Biochemist: The target is a bacterial PD-(D/E)XK endonuclease-like domain-containing protein.

Target sequence: MKKKEDKKSPPYISVSQVRTYLQCGMKYYFRYFEKIQTSPTGPMIRGSSVDKAANDHFDIKADNGFGLKRNDFIDLAVSEHDYNADNAEMDITKQTSRDRLAEISKKYHVTHAQELTPLSKNAVQLKINGDIGLDIPVLGFADLITKDGVVIDNKVRKQNRVNDLTKDIQLVTYADVGNFNKVGIALVTDNKNPKAEIYTAQISDSSKTLVRERIKSVRNGIKKNVFLPAPEGSWYCSEKWCSFWNICPYGDG

Starting nanobody, numbered sequentially: QVQLQESGGGLVQPGGSLRLSCAASGFRFGDDFLSWVRQAPGEGREWVSSITLDDDFMYYADSVKGRFTIARDNVKNTLYLLMDSLKSDDTAVYYCARTMGEFFPASWGQGTQVTVSS

Predicted starting complex, target first:
């Protein structure tokens, strides 16, 4: 009996799995087969905190038309941030991260929270559980479907720009499984003077087909235990940027 | 204020059963992936089981598959781990965890001790 048969990938595929596998098959292996858990980063905590506040805001907005007041929105985001930061062993920068999150949350509330309107109560954190012709389902949650049928993903990023949305695996997959044709990113920049933009694109059937085939290829590689390391020279394959550096045979392991 | 509190641990003989509980306050379970992890003396934390949103998928480490059952009650805002056919190797402190995405534990409880001994 082989010990690898005791360690299996999840019984579903997610966009996070696909992105991780395409970035580095060894990282996928450690995270999803070995299930080695890592601490979230400050940016991840800030982004997740805004997402949680936005979820509550749009849930309420679907009922009352207005959502949360600004200070209530910010307080929810800060509460989520502080709890996660304490558990993630953030160092002396917790206060700086908290202050930045408050500014990001304020910007989100005065812009995207006002401009976006959910399609219905069911359009907030819309569960994606679908079949694209794999042996396992595709699972995920779309942040918001707007009144105009746009699949929205919230992003908190350092830079005020996005890649080609028609090739974005997450947005195209959610549009495909959810039967939508327009997608967007509600962006707020991760700094002390945040900027906010909404970027949108139309999604064609050919875009949906190409992304489906990419996910199928990834699933097949996973099933065959193919875990190729990151391409040689990748900046994220380093002690500074890879959480698995000390145990990876391609790192210092 | 977000909090997780585990309970239900104790001393049990091999082959026995326990039910662990994790009460959450300050947030709703509904949109979180939830997990149980354990830590035996002198070892790192080991993932035990996860449940996805709306109970669509329950998923287990091979070492506990068939013996442990994860469940949640969104009305009581409580996560459970039903442990049957306990072995000495199951001795550990058990933590419930709320994760960012699938495998980034963001929140932990204080833990509850399970000891399987004759």
């Amino acid at each position: 009996m082989k010990k690898k048969e005791d360690k299996k990938s999840p019984p579903y595929i997610s966009v996070s799995q696909v992105r991780t596998y395409l970035q580095c098959g060894m990282k996928y292996y450690f995270r999803y087969f070995e299930k080695i858990q890592t601490s979230p980063t400050g940016p991840m905590i800030r982004g997740s905190s805004v997402d949680k506040a936005a979820n509550d805001h749009f849930d309420i907005k679907a009922d009352n038309g207005f959502g949360l007041k600004r200070n209530d929105f910010i307080d929810l985001a800060v509460s989520e941030h502080d709890y996660n930061a304490d558990n993630a062993e953030m160092d002396i920068t917790k206060q700086t991260s908290r202050d930045r999150l408050a500014e990001i949350s304020k910007k989100y509330h005065v812009t995207h929270a006002q401009e976006l309107t959910p399609l219905s109560k069911n359009a907030v954190q819309l569960k994606i559980n679908g079949d694209i012709g794999l042996d396992i389902p595709v699972l995920g949650f779309a942040d918001l479907i707007t009144k105009d049928g746009v699949v929205i993903d919230n992003k908190v990023r350092k830079q005020n720009r996005v890649n080609d949305l028609t090739k974005d695996i997450q947005l195209v997959t959610y549009a495909d499984v959810g039967n939508f044709n327009k997608v967007g990113i509600a962006l707020v920049t991760d700094n002390k003077n945040p900027k906010a933009e909404i970027y949108t694109a139309q999604i064609s059937d050919s875009s949906k087909t190409l992304v489906r085939e990419r996910i199928k290829s990834v699933r097949n590689g996973i099933k065959k235990n193919v875990f190729l390391p990151a391409p040689e020279g990748s900046w994220y394959c380093s002690e500074k940027w890879c959480s698995f550096w000390n145990i990876c045979p391609y790192g210092d392991g | 204020q977000v909090q997780l509190q585990e309970s239900g641990g104790g001393l049990v003989q091999p082959g026995g059963s326990l039910r662990l509980s994790c009460a959450a306050s300050g947030f709703r379970f509904g949109d979180d992936f939830l997990s149980w992890v354990r830590q035996a003396p002198g070892e790192g934390r080991e993932w035990v089981s996860s449940i996805t949103l709306d109970d669509d998928f329950m998923y287990y480490a091979d070492s506990v598959k068939g013996r442990f059952t994860i469940a949640r009650d969104n009305v009581k805002n409580t996560l459970y781990l039903l442990m049957d056919s306990l072995k000495s190797d199951d001795t550990a402190v058990y933590y419930c965890a709320r994760t960012m995405g699938e495998f980034f534990p963001a929140s932990w409880g204080q833990g509850t001790q399970v000891t399987v001994s004759s």

Structural biologist: All structures and binding outcomes here are computational predictions, not measurements.

Biochemist: What do G101->F and P105->I do in the binder's CDR3?

Structural biologist: The mutant ranks far better and becomes the parent sequence. The start has no reliable placement, whereas now F101 rests on target M44, and I105 lies against target Q37 and hydrogen-bonds to T38, backbone to backbone. Removing proline frees a backbone NH, which may help, but neither change is tested alone.

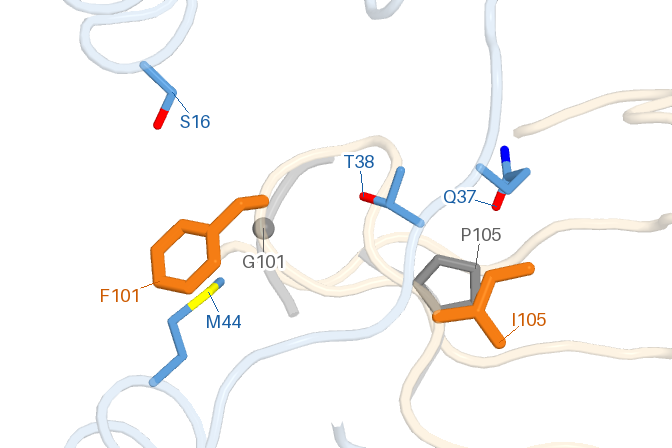
G101->F and P105->I near target Q37, T38 and M44, with old side chains gray, new ones orange and target residues blue. These views use one predicted model apiece and draw its polar contacts as dashes; a bond that most other predictions lack is treated as absent in the text.

Biochemist: What about G30->V in CDR1 with F103->N in CDR3?

Structural biologist: That ranks worse. Position 30 makes no consistent contact either way. F103 sits against target R31, Y32 and K35 and bonds to the T38 backbone, while asparagine engages only R31, so it is probably too small and polar here.

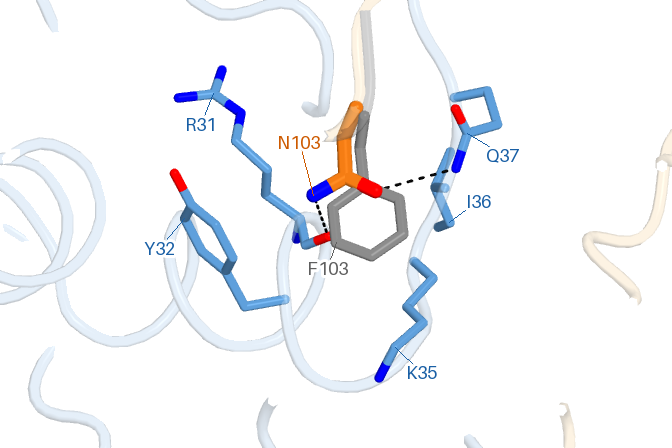
F103->N beside target R31, Y32 and K35.

Biochemist: And E102->L with S107->V, both in CDR3?

Structural biologist: The modelled interaction gets far weaker, and the placement becomes uncertain. E102 hydrogen-bonds to target Y12, S14 and Y32, and binder S107 to target N84. Hydrocarbon side chains cannot supply those bonds, which likely explains the drop.

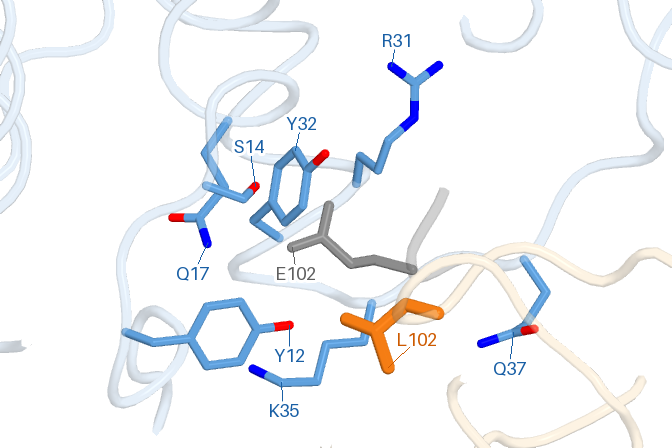
E102->L laid onto the earlier pose, near target Y12, S14 and Y32.

Biochemist: How does F104->V in CDR3 fare?

Structural biologist: It ranks far better and is carried forward. Phenylalanine contacts target R31, T38 and M44; valine contacts R31 and P40. The smaller side chain may let the binder settle differently: target K127 switches its salt bridge from binder D56 to D31, and framework V37 reaches target Q37.

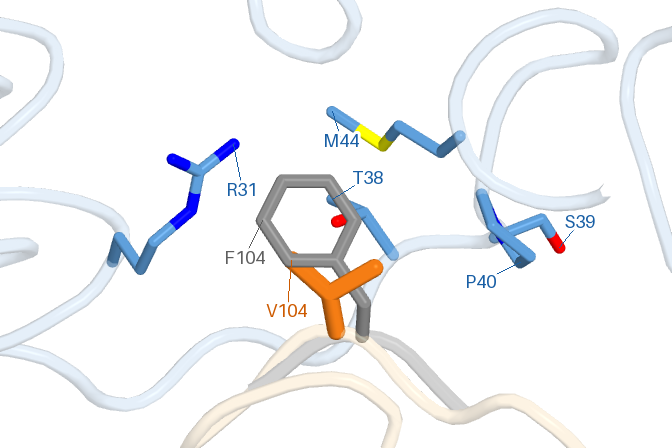
F104->V among target R31, T38, P40 and M44.

Biochemist: What happens with L53->Y and Y59->N in CDR2?

Structural biologist: The pair is predicted to destabilize the complex greatly. Y53 keeps leucine's contacts with target K127, L139 and F141 and adds a hydrogen bond to the G140 backbone. However, Y59 spans target P10, P11, Y12 and K35, and asparagine retains only P11. That loss, along with the binder's D31 salt bridge, may outweigh the gain.

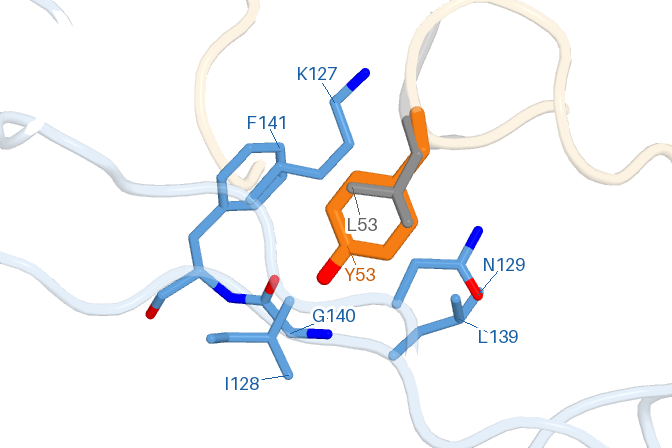
L53->Y near target K127, L139, G140 and F141.

Biochemist: And E102->W alone?

Structural biologist: It ranks far worse, with no dependable binding mode. Glutamate can accept hydrogen bonds from the hydroxyls of target Y12, S14 and Y32. Tryptophan cannot replace it in that role and is probably too bulky as well.

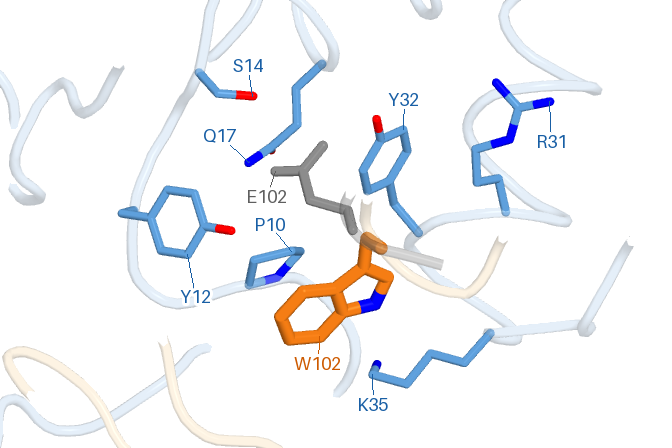
E102->W beside target Y12, S14 and Y32.

Biochemist: What about T52->G with Y59->R in CDR2?

Structural biologist: This is expected to be a far weaker binder, and it cannot be placed reliably. T52 only grazes target Y12 and L139, but glycine may loosen the loop. Arginine removes the ring lying along target P10 to Y12 and could put positive charge near K35.

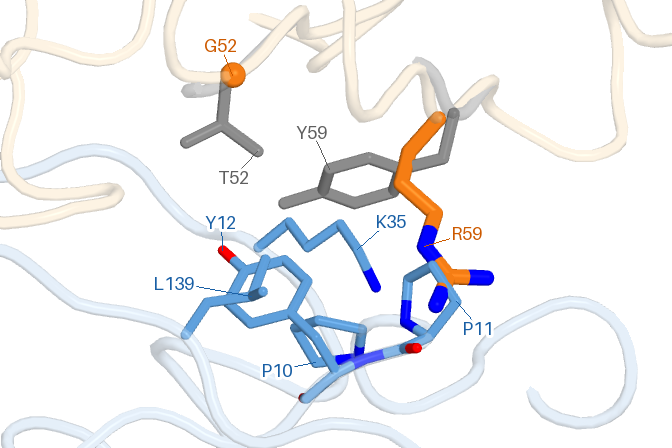
T52->G and Y59->R laid onto the earlier pose, near target P11, Y12, K35 and L139.

Biochemist: How do G26->A in CDR1 and L53->W compare with the parent sequence?

Structural biologist: Together they rank better, and both are kept. A26 meets target Y83, where glycine has no lasting contact. W53 holds on to target L139 and F141 and trades K127 for S14. Either new contact could contribute.

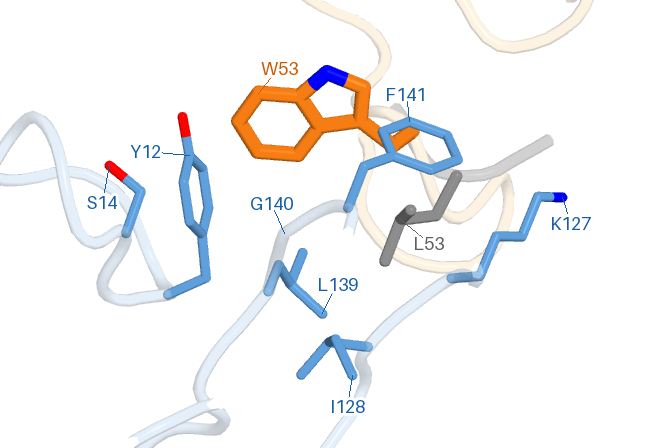
L53->W near target S14, K127, L139 and F141.

Biochemist: And M100->I in CDR3?

Structural biologist: It ranks about the same, so methionine stays. M100 touches target P40, I45 and S48, and isoleucine only P40, suggesting that reaching the I45 and S48 helix adds little.

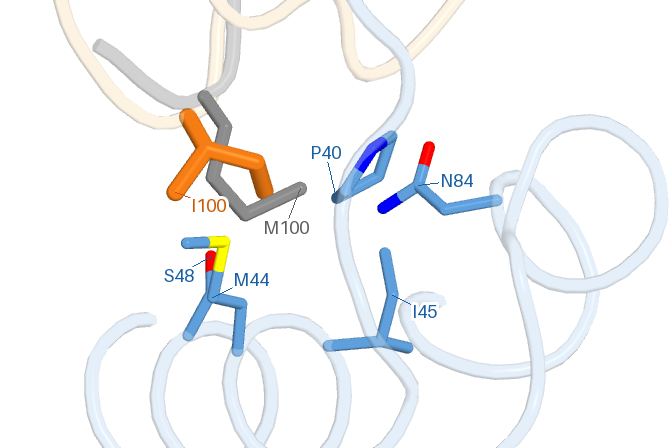
M100->I beside target P40, I45 and S48.

Biochemist: What does F101->E with F103->L do?

Structural biologist: The modelled interaction gets weaker. F101 covers target S16, R31 and M44, while glutamate keeps just M44, a poor partner for a charge. L103 preserves the backbone bond to target T38 but exchanges R31 and Y32 for Q37. Lost aromatic packing is a plausible cause.

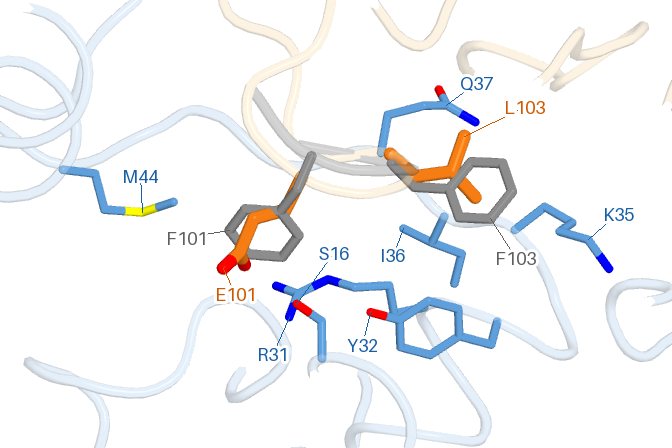
F101->E and F103->L among target S16, R31, Y32 and M44.

Biochemist: Suppose F103->L comes with F33->I in CDR1?

Structural biologist: That mutant ranks far worse. F33 rests against target Y12, which isoleucine hardly reaches. L103 keeps target R31, K35 and T38 but loses Y32. Loosening the packing on both tyrosines that bond to binder E102 may be the problem.

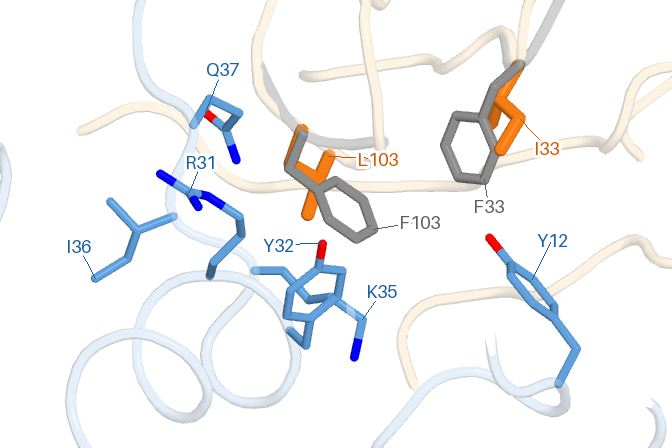
F33->I and F103->L near target Y12, R31, Y32 and K35.

Biochemist: How about Y59->Q with F101->M?

Structural biologist: This is expected to be a weaker binder. Q59 retains target P10 and P11 but loses Y12 and K35, and M101 retains target R31 and M44 but loses S16. Flexible chains seem to cover these surfaces less well than rings, though the two effects cannot be separated.

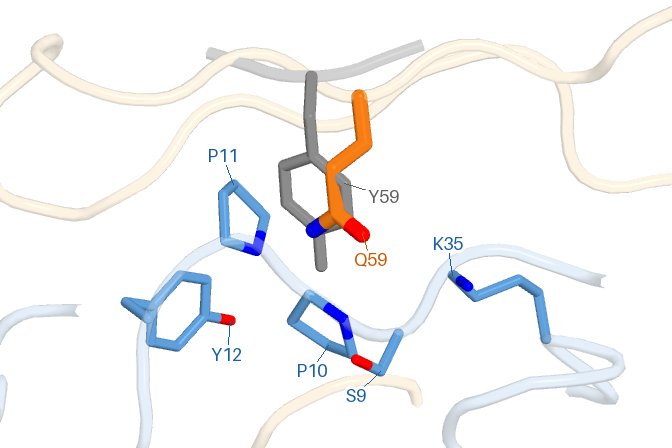
Y59->Q beside target P10, P11, Y12 and K35.

Biochemist: And T52->R with Y59->L?

Structural biologist: The mutant ranks worse. Position 52 moves from target Y12 and L139 to F141, and L59 touches only target P11. Both let go of target Y12, which may account for the decline.

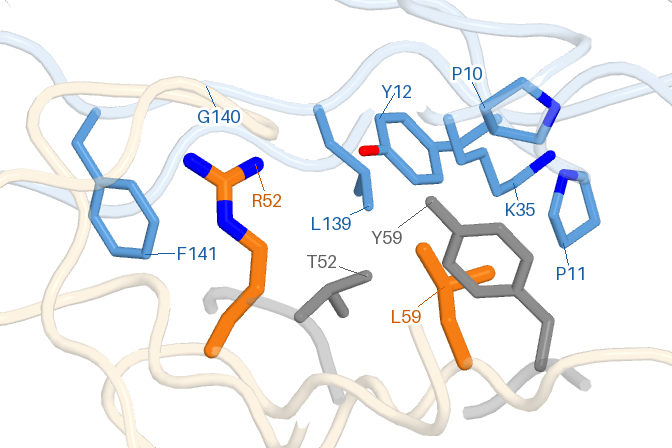
T52->R and Y59->L near target P11, Y12, L139 and F141.

Biochemist: What comes of V104->E and A106->T in CDR3?

Structural biologist: They are predicted to destabilize the complex considerably. Position 104 leaves target P40 for M44 and a salt bridge with R31, and T106 presses on target N84, which alanine just brushes. Despite these additions, binder F101 loses target S16 and R31, so the changes may disturb the loop's fit.

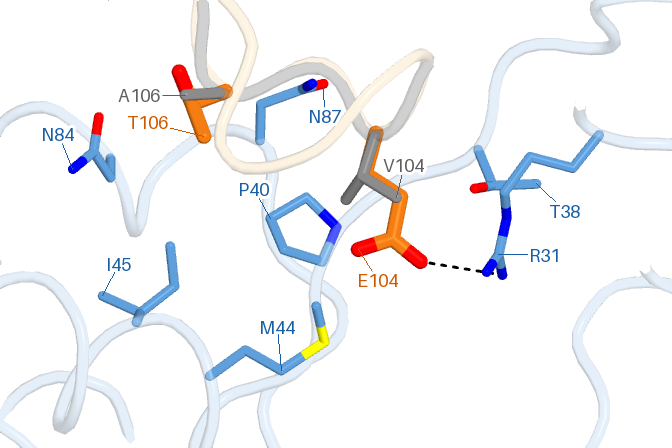
V104->E and A106->T among target R31, P40, M44 and N84.

Biochemist: What about F103->L with V104->G?

Structural biologist: It ranks far worse, and the binder sits differently. L103 shifts from target R31, Y32 and K35 to S39, P40 and M44, while G104 gives up target P40 and merely skims R31 and Y32. Glycine may leave the loop too flexible to hold its position.

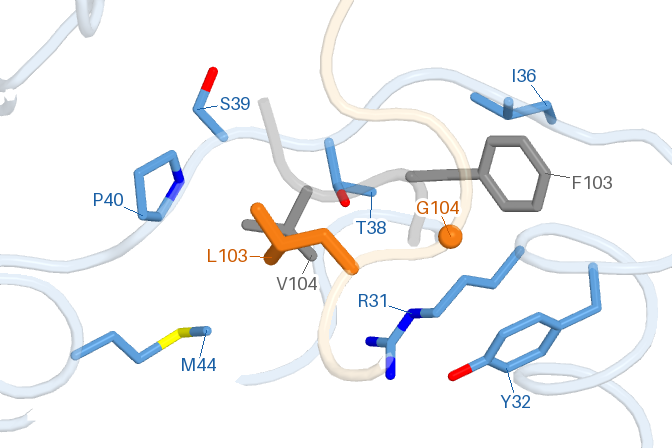
F103->L and V104->G near target R31, S39, P40 and M44.

Biochemist: And F103->L with W53->P?

Structural biologist: The modelled interaction is essentially unchanged, and the parent sequence stays. P53 keeps only target F141. L103 keeps target Y32 and K35 but loses R31 and the T38 bond. The contacts do not explain this tolerance, but it cautions against blaming leucine alone in the other pairs.

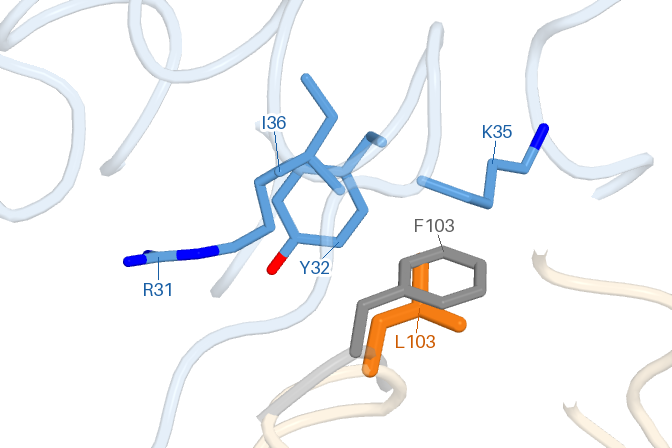
F103->L beside target R31, Y32 and K35.

Biochemist: How does F103->W fare?

Structural biologist: It is expected to be a far weaker binder. Tryptophan keeps target Y32, K35 and the T38 bond but swaps R31 for P10. Binder A26 and V37 also lose target Y83 and Q37, respectively, so the larger ring may nudge the whole interface.

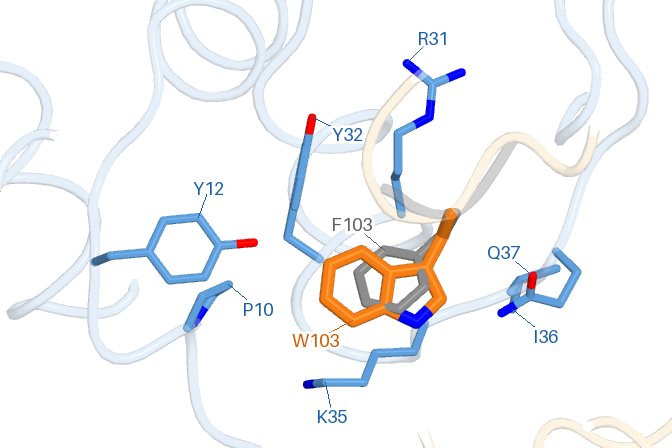
F103->W near target P10, R31, Y32 and K35.

Biochemist: Which design ranks best overall?

Structural biologist: The one carrying G26->A, L53->W, G101->F, F104->V and P105->I. It ranks far better than the start and has a confidently predicted interface.

Its sequence: QVQLQESGGGLVQPGGSLRLSCAASAFRFGDDFLSWVRQAPGEGREWVSSITWDDDFMYYADSVKGRFTIARDNVKNTLYLLMDSLKSDDTAVYYCARTMFEFVIASWGQGTQVTVSS

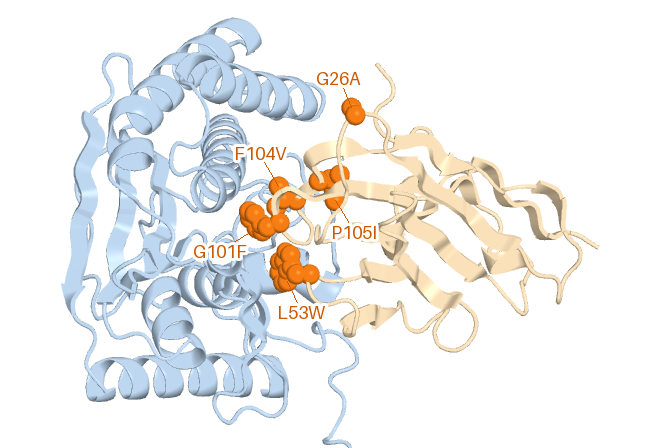
The final complex, with the target pale blue, the binder pale orange and side chains that differ from the start as orange spheres.

Biochemist: What does this target want from a binder?

Structural biologist: The predictions favor an interface centered on CDR3. That means glutamate at 102 for the hydroxyls of target Y12, S14 and Y32, phenylalanines at 101 and 103 around target R31, a compact valine at 104 against target P40, and isoleucine at 105, with its backbone bonded to target T38. Outside that loop, they favor aromatic F33 and Y59 against target Y12, although that evidence, like that for 101 and 105, comes from paired changes. Binder positions 53 and 100 appear to accept more than one nonpolar side chain.

They disfavor tryptophan at 102 or 103 and phenylalanine at 104. The paired changes also argue against negative charge at 101 or 104, glycine at 104, and removing the rings at 33 or 59.